# An antibody Fv against a lambda repressor-like regulator

A lysine projects from a helix just beyond a short glycine-arginine-serine loop, offering a binder both a positive charge and a long hydrocarbon stem. It belongs to the target, a lambda repressor-like predicted transcriptional regulator from Microbacterium, whose sequence here may be a single domain.

Target sequence: MDHSLAKLTADKVAASILRAGRSKASVASAAGIPNSTFGRKIDGHVEFTLGELLRVARAVGVSPSEYVPAEFVEAKAA

Starting antibody Fv: VH: QVQLQQSGAELVRPGASVTLSCKASGYSLTDLLIHWVKQTPVHGLEWIGTILPGVSRTAYNQKFKGKAILTAGKSSSTAYMELRSLTSEDSAVYYCTGQVDDPTYWGQGTLVTVSA VL: DVVMTQTPLSLPVSLGDQASISCRSSQSLLDNFGNNYLHWYLQKPGQSPNLLIYKASNRASGVPDRFSGSGSGTDFTLKISRVEAEDLGVYFCSQNLGPQLTFGGGTKLEIK

Every structure here, and every verdict on whether a swap helps, harms or leaves binding alone, comes from computation rather than measurement. Numbering runs sequentially along each chain, not by an antibody scheme. Residues marked heavy-chain or light-chain are the binder's, and all others are the target's. Each round is compared with the parent, the best design so far.

## Round 1

Heavy-chain L to E at position 33, with light-chain P to V at position 99, is predicted to destabilize the complex greatly. The leucine lies against the G21–S23 loop, and the proline against L18 and R19. The variant has no reliable pose, but a charge may be poorly tolerated against that loop, even near R22.

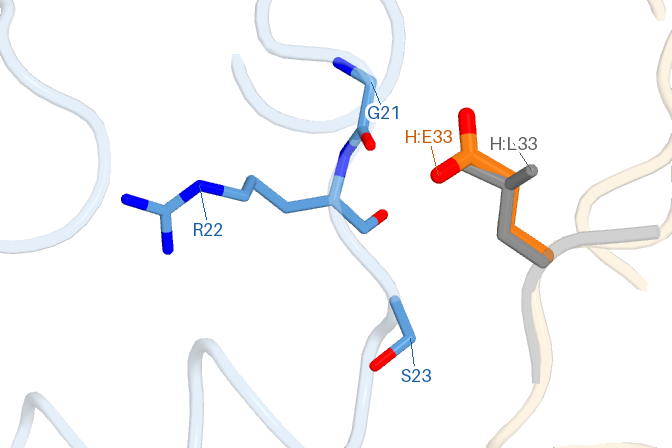
Heavy-chain L to E at position 33, overlaid by G21, R22 and S23, with the old side chain gray, the new orange and the target blue. Only one of the repeated predictions is pictured each time, with dashes for its possible hydrogen bonds; a bond that most other predictions lack is treated as absent in the text.

## Round 2

Heavy-chain L to T at position 32 and light-chain F to Y at position 33 bring a large predicted loss. The leucine only grazes S23, while the phenylalanine rests on G61. No dependable pose emerges, and these modest contacts do not explain the result.

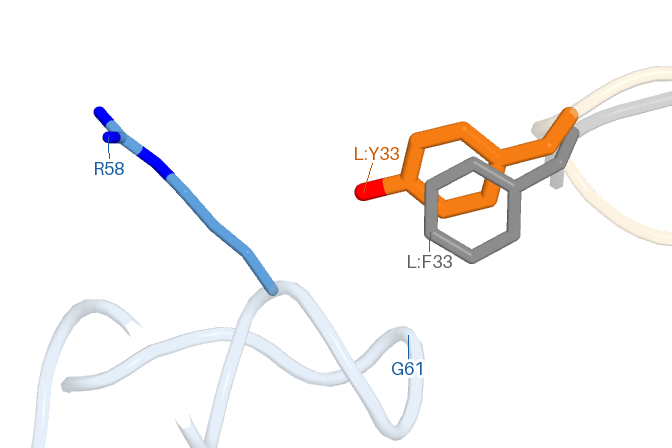
Light-chain F to Y at position 33, overlaid near R58 and G61.

## Round 3

The heavy-chain swaps are T to W at position 30, D to F at 31 and R to I at 57, joined by light-chain G to M at 98. Predicted affinity falls sharply. Heavy-chain D31 forms a salt bridge with K24 and a hydrogen bond to N35, and heavy-chain R57 bonds to the D11 backbone. The replacements cannot supply those side-chain bonds, though the pose is too uncertain to assign blame.

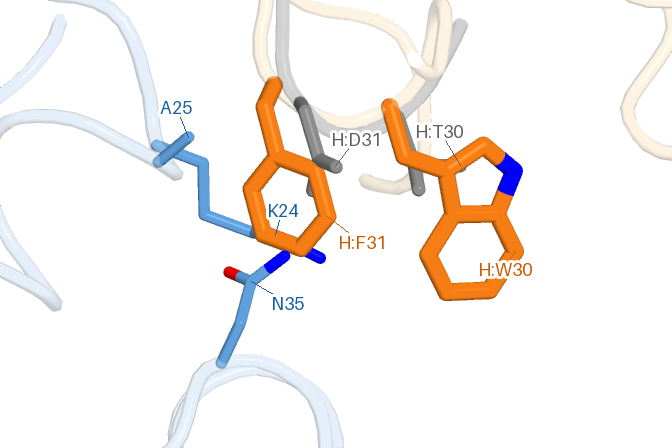
Heavy-chain D to F at position 31 and T to W at 30, overlaid by K24, A25 and N35.

## Round 4

With heavy-chain D to G at position 31 and L to R at 33, the Fv is predicted to bind far worse. Its placement is unresolved, but glycine removes the partner of K24, and arginine brings a positive charge toward R22.

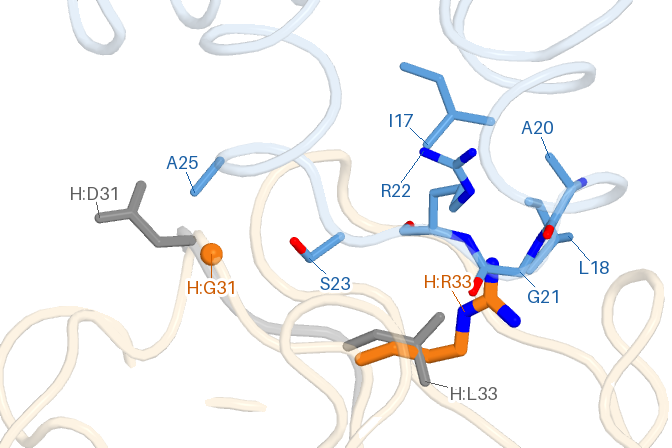
Heavy-chain L to R at position 33 and D to G at 31, overlaid by G21–S23 and A25.

## Round 5

Heavy-chain D to E at position 31 and L to I at 33 are predicted to weaken binding severely. Both preserve chemical character, yet no convincing pose remains. Reach toward K24 and N35, or shape against the loop, may matter as much as charge and hydrophobicity.

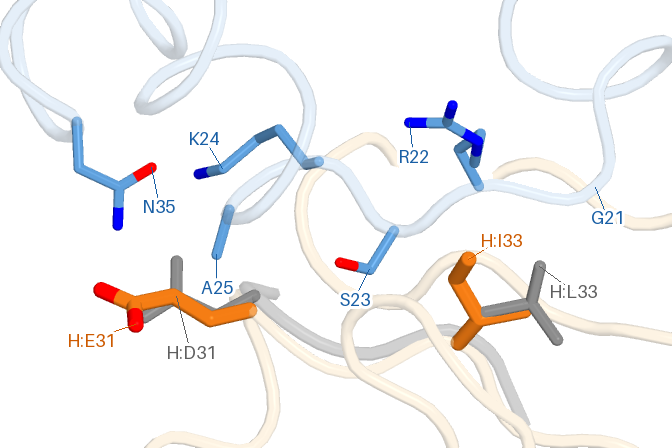
Heavy-chain L to I at position 33 and D to E at 31, overlaid by G21–K24 and N35.

## Round 6

Heavy-chain D to Q at position 31 and L to F at 52 accompany light-chain F to Y at 33 and G to L at 98. The predicted loss is large, and the pose uncertain. Glutamine forfeits the charge pairing with K24, and phenylalanine may crowd I17 and L18, where the leucine fits.

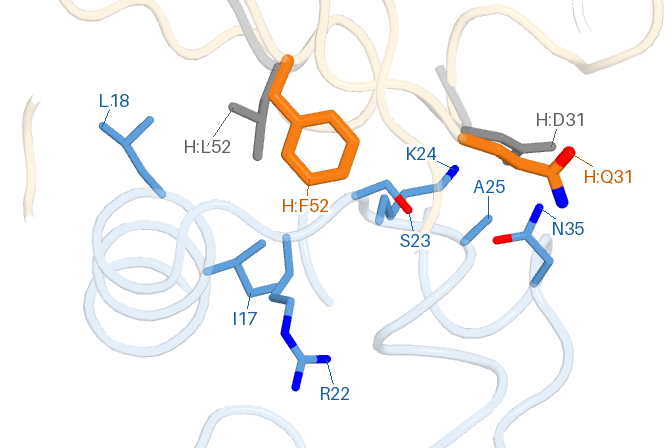
Heavy-chain L to F at position 52 and D to Q at 31, overlaid by I17, L18, K24 and N35.

## Round 7

After heavy-chain L to Q at position 52 and R to Q at 57, predicted affinity drops steeply. The old side chains together cover A14, I17 and L18. Polar amides plausibly suit this nonpolar helix face less well, although no trustworthy pose confirms it.

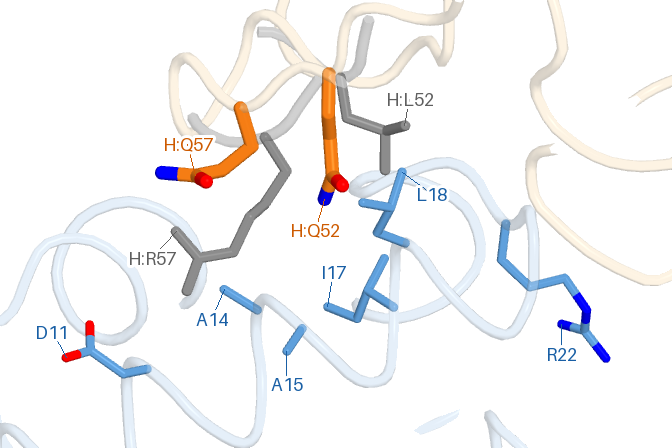
Heavy-chain L to Q at position 52 and R to Q at 57, overlaid by A14, I17 and L18.

## Round 8

Heavy-chain V to F at position 55 and V to W at 100 are predicted to destabilize the complex substantially. The first valine nestles among A14, K24 and I42, and the second bonds to S23 through its backbone. The variant cannot be placed reliably, perhaps because one or both rings lack room.

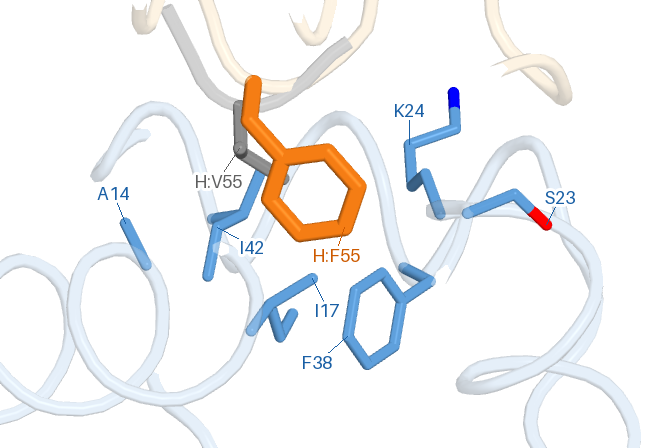
Heavy-chain V to F at position 55, overlaid by A14, K24 and I42.

## Round 9

Heavy-chain G to W at position 54 and V to L at 100 are predicted to strengthen binding. Where glycine only brushes the target, tryptophan packs against K24, G39 and D43 and hydrogen-bonds to D43 and the G39 backbone. Its broad ring and polar NH suit such a mixed surface. The leucine's backbone bonds to S26 as well as S23.

Nearby, heavy-chain T50 picks up L18, heavy-chain L52 releases it, and heavy-chain V55 leaves A14 and K24. The tryptophan looks the likelier contributor, but neither swap is tested alone. Both pass into the new parent.

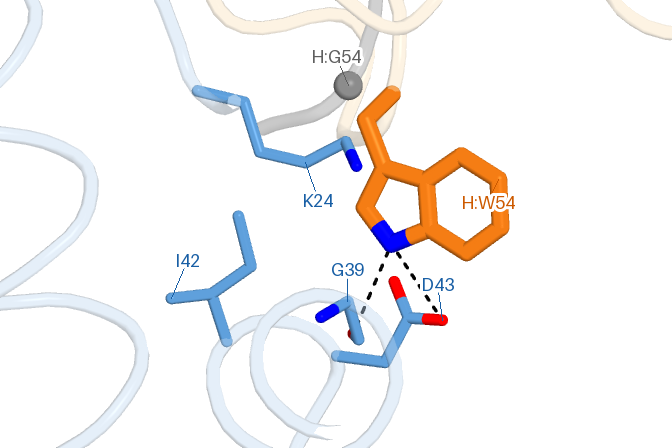
Heavy-chain G to W at position 54, with K24, G39, I42 and D43.

## Round 10

Heavy-chain L to Q at position 33 and W to L at 54 come with light-chain N to S at 32 and N to Y at 96. The design is predicted to bind much worse. Its pose is doubtful, but leucine cannot make the tryptophan's hydrogen bonds, and glutamine puts a polar group against the loop.

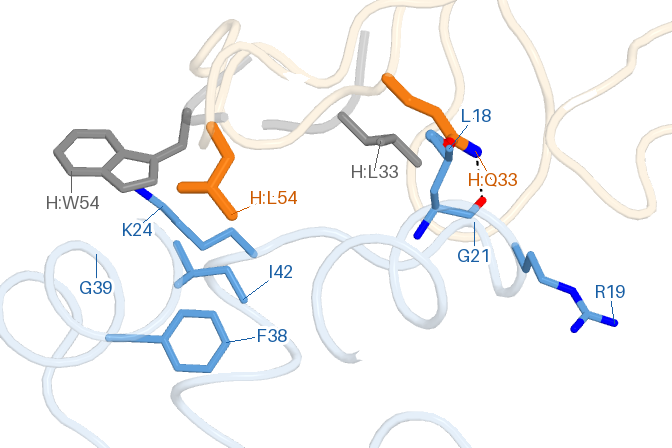
Heavy-chain W to L at position 54 and L to Q at 33, with G21, K24 and G39.

## Round 11

Heavy-chain D to E at position 31, L to Y at 100 and D to S at 101, plus light-chain Y to F at 37, give a large predicted loss. No firm pose results. The longer glutamate may disturb the aspartate's network with K24, N35 and the A25 backbone.

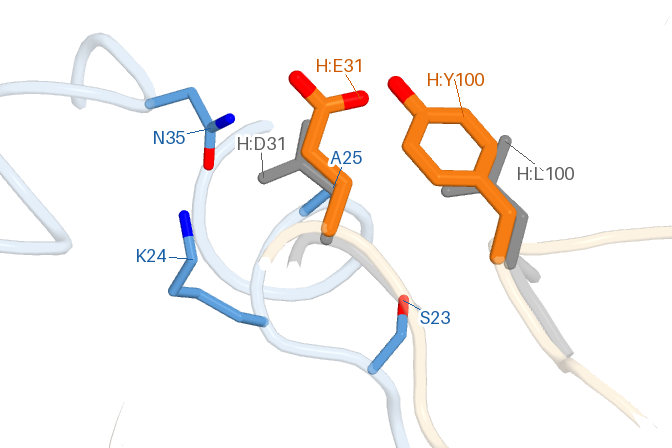
Heavy-chain D to E at position 31 and L to Y at 100, overlaid by S23–A25 and N35.

## Round 12

Heavy-chain D to N at position 31 and light-chain F to W at 33 are predicted to weaken binding greatly. Asparagine keeps the aspartate's size but lacks its charge for K24. With the pose unsettled, crowding by tryptophan near A59, where the phenylalanine now rests, is also possible.

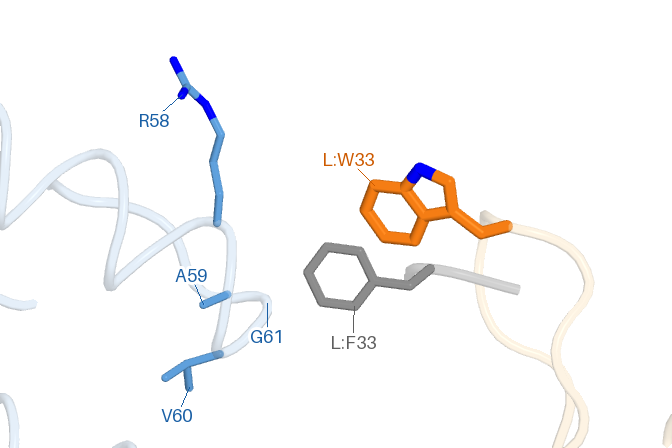
Light-chain F to W at position 33, overlaid by R58–G61.

## Round 13

Heavy-chain R to E at position 57 and L to Y at 100 are predicted to stabilize the complex. Glutamate gives up the arginine's salt bridge to D11 and its contact with A15, but still lies on A14 and L18. Tyrosine keeps the backbone bonds and adds packing on A25 and S26, while framework heavy-chain K74 gains a salt bridge to D43.

The D11 pairing thus seems dispensable, and this tyrosine alone is unlikely to explain round 11. Both swaps are carried forward.

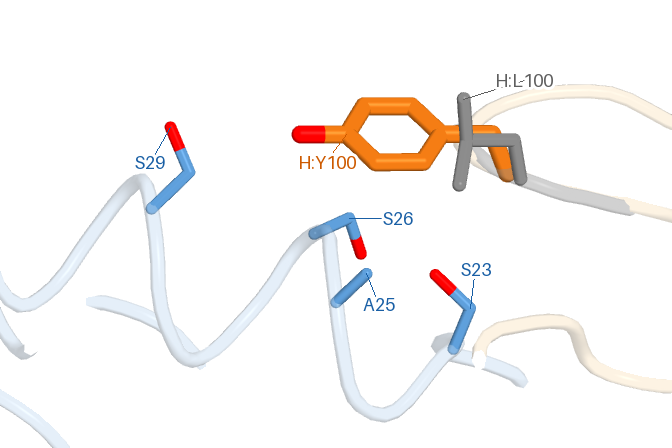
Heavy-chain L to Y at position 100, with S23, A25 and S26.

## Round 14

Heavy-chain T to L at position 30, L to M at 32 and Y to L at 100 join light-chain Y to L at 37. Predicted affinity rises, and this variant becomes the parent. Heavy-chain L30 and M32 merely skim K24 and S23, as before, and light-chain L37 loses a faint touch on R22. Heavy-chain L100 keeps only the backbone bond to S23. The contacts do not account for the gain.

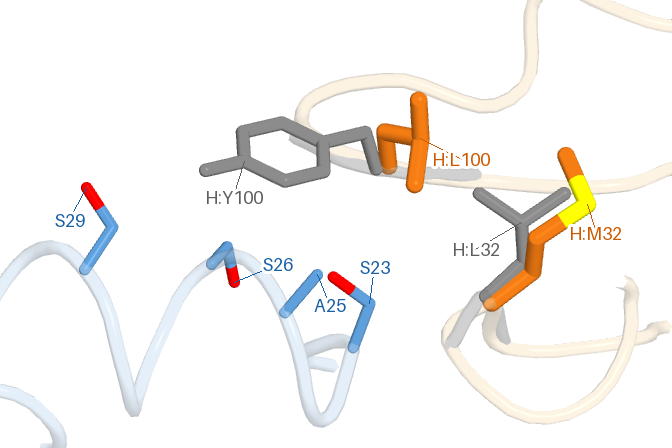
Heavy-chain Y to L at position 100 and L to M at 32, with S23, A25 and S26.

## Round 15

With heavy-chain L to Y at position 33, T to N at 50 and V to F at 55, and light-chain L to V at 97, the Fv is predicted to bind far worse. It adopts a different pose. The tyrosine sits on L18 and R19 instead of the loop, the asparagine loses L18, and the phenylalanine meets D11, A14 and A15 instead of I42. The larger rings may not fit the original arrangement.

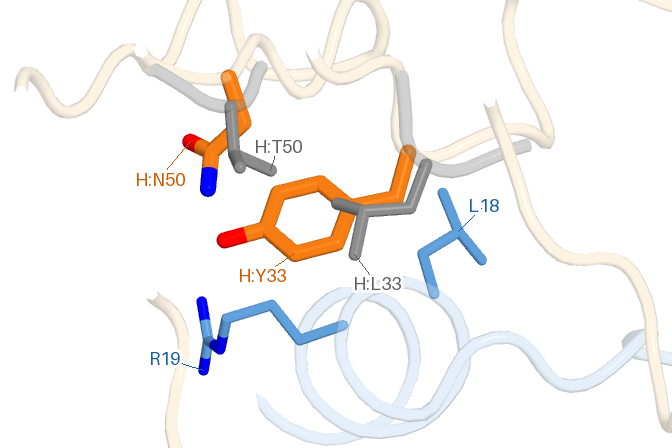
Heavy-chain L to Y at position 33 and T to N at 50, by L18 and R19, with the parent laid onto the new pose.

## Round 16

Heavy-chain Y to R at position 27 and L to F at 33 produce a steep predicted loss, without a credible pose. The tyrosine scarcely reaches A25, so suspicion falls on the ring replacing leucine against the loop.

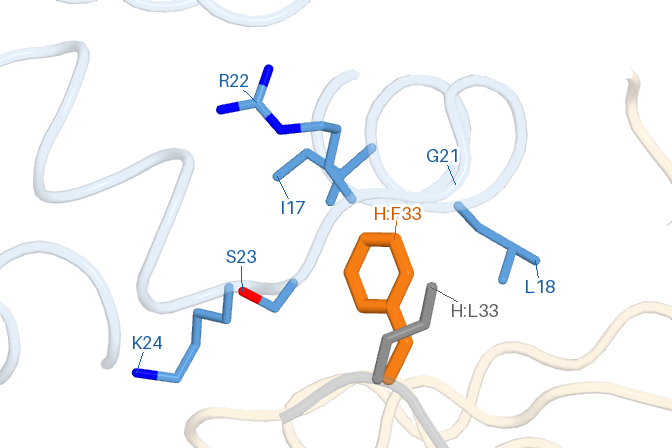
Heavy-chain L to F at position 33, overlaid by I17, L18 and G21–K24.

## Round 17

Heavy-chain D to L at position 31 and L to E at 33 are predicted to destabilize the complex severely. The pose is indeterminate, but the chemistry looks inverted, with a hydrocarbon facing K24 and N35 and a carboxylate where leucine packed.

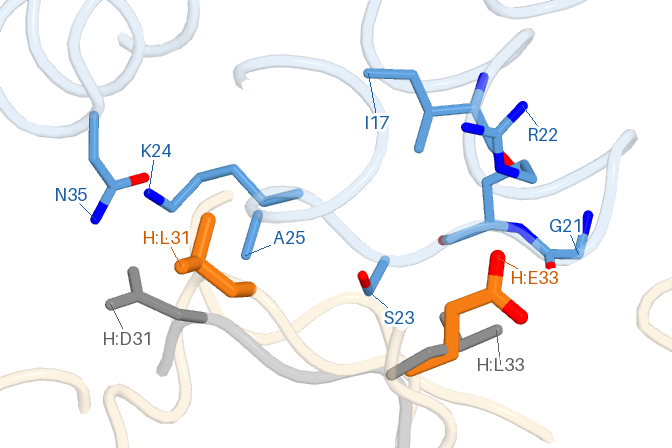
Heavy-chain L to E at position 33 and D to L at 31, overlaid by G21–K24 and N35.

## Round 18

Heavy-chain Y to G at position 27 and light-chain F to R at 33 leave predicted affinity essentially unchanged. Glycine loses a marginal touch on A25, against which heavy-chain D31 now packs. Arginine abandons A59 and V60 and approaches the like-charged R22. These peripheral contacts appear negotiable, and the parent stands.

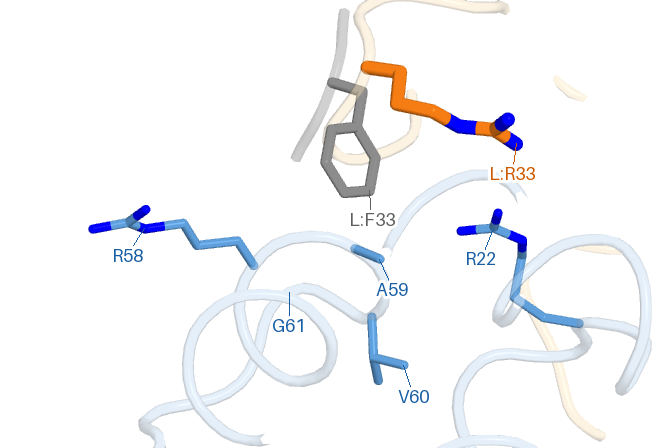
Light-chain F to R at position 33, with R22, A59 and V60.

## What the target asks of a binder

The best design comes from round 14 and is predicted to bind far better than the start, with a confidently modelled interface. It carries heavy-chain L30, M32, W54, E57 and L100 and light-chain L37.

Final sequence: VH: QVQLQQSGAELVRPGASVTLSCKASGYSLLDMLIHWVKQTPVHGLEWIGTILPWVSETAYNQKFKGKAILTAGKSSSTAYMELRSLTSEDSAVYYCTGQLDDPTYWGQGTLVTVSA VL: DVVMTQTPLSLPVSLGDQASISCRSSQSLLDNFGNNLLHWYLQKPGQSPNLLIYKASNRASGVPDRFSGSGSGTDFTLKISRVEAEDLGVYFCSQNLGPQLTFGGGTKLEIK

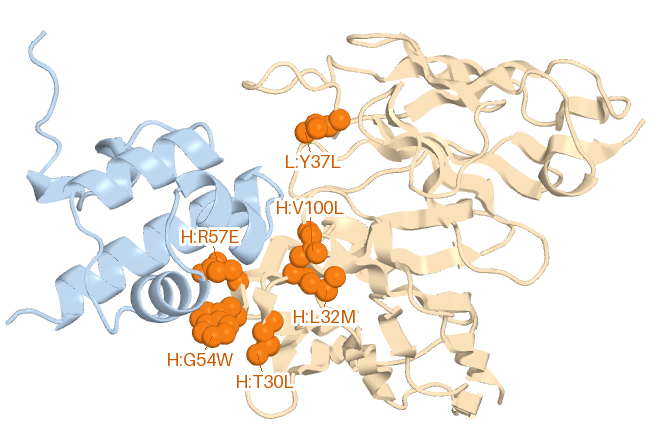
The final complex, with the target pale blue, the binder pale orange and the changed side chains as orange spheres.

The predictions favor a short acid at heavy-chain 31 for K24 and N35, and leucine at heavy-chain 33 against the G21–S23 loop. Every variant altering either fares much worse, even with conservative swaps, though none changes them alone. Tryptophan at heavy-chain 54 suits K24, G39 and D43, with heavy-chain K74 also pairing with D43.

Compact side chains at heavy-chain 50, 52 and 55 cover L18, I17 and I42, respectively, and light-chain P99 rests on R19. Heavy-chain 57 can pack on A14 and L18 with either charge, while heavy-chain 100 binds S23 through its backbone and accepts leucine or tyrosine. The predictions discourage changing the length or charge of heavy-chain 31, placing polar or aromatic groups at heavy-chain 33, and adding rings at heavy-chain 52 or 55.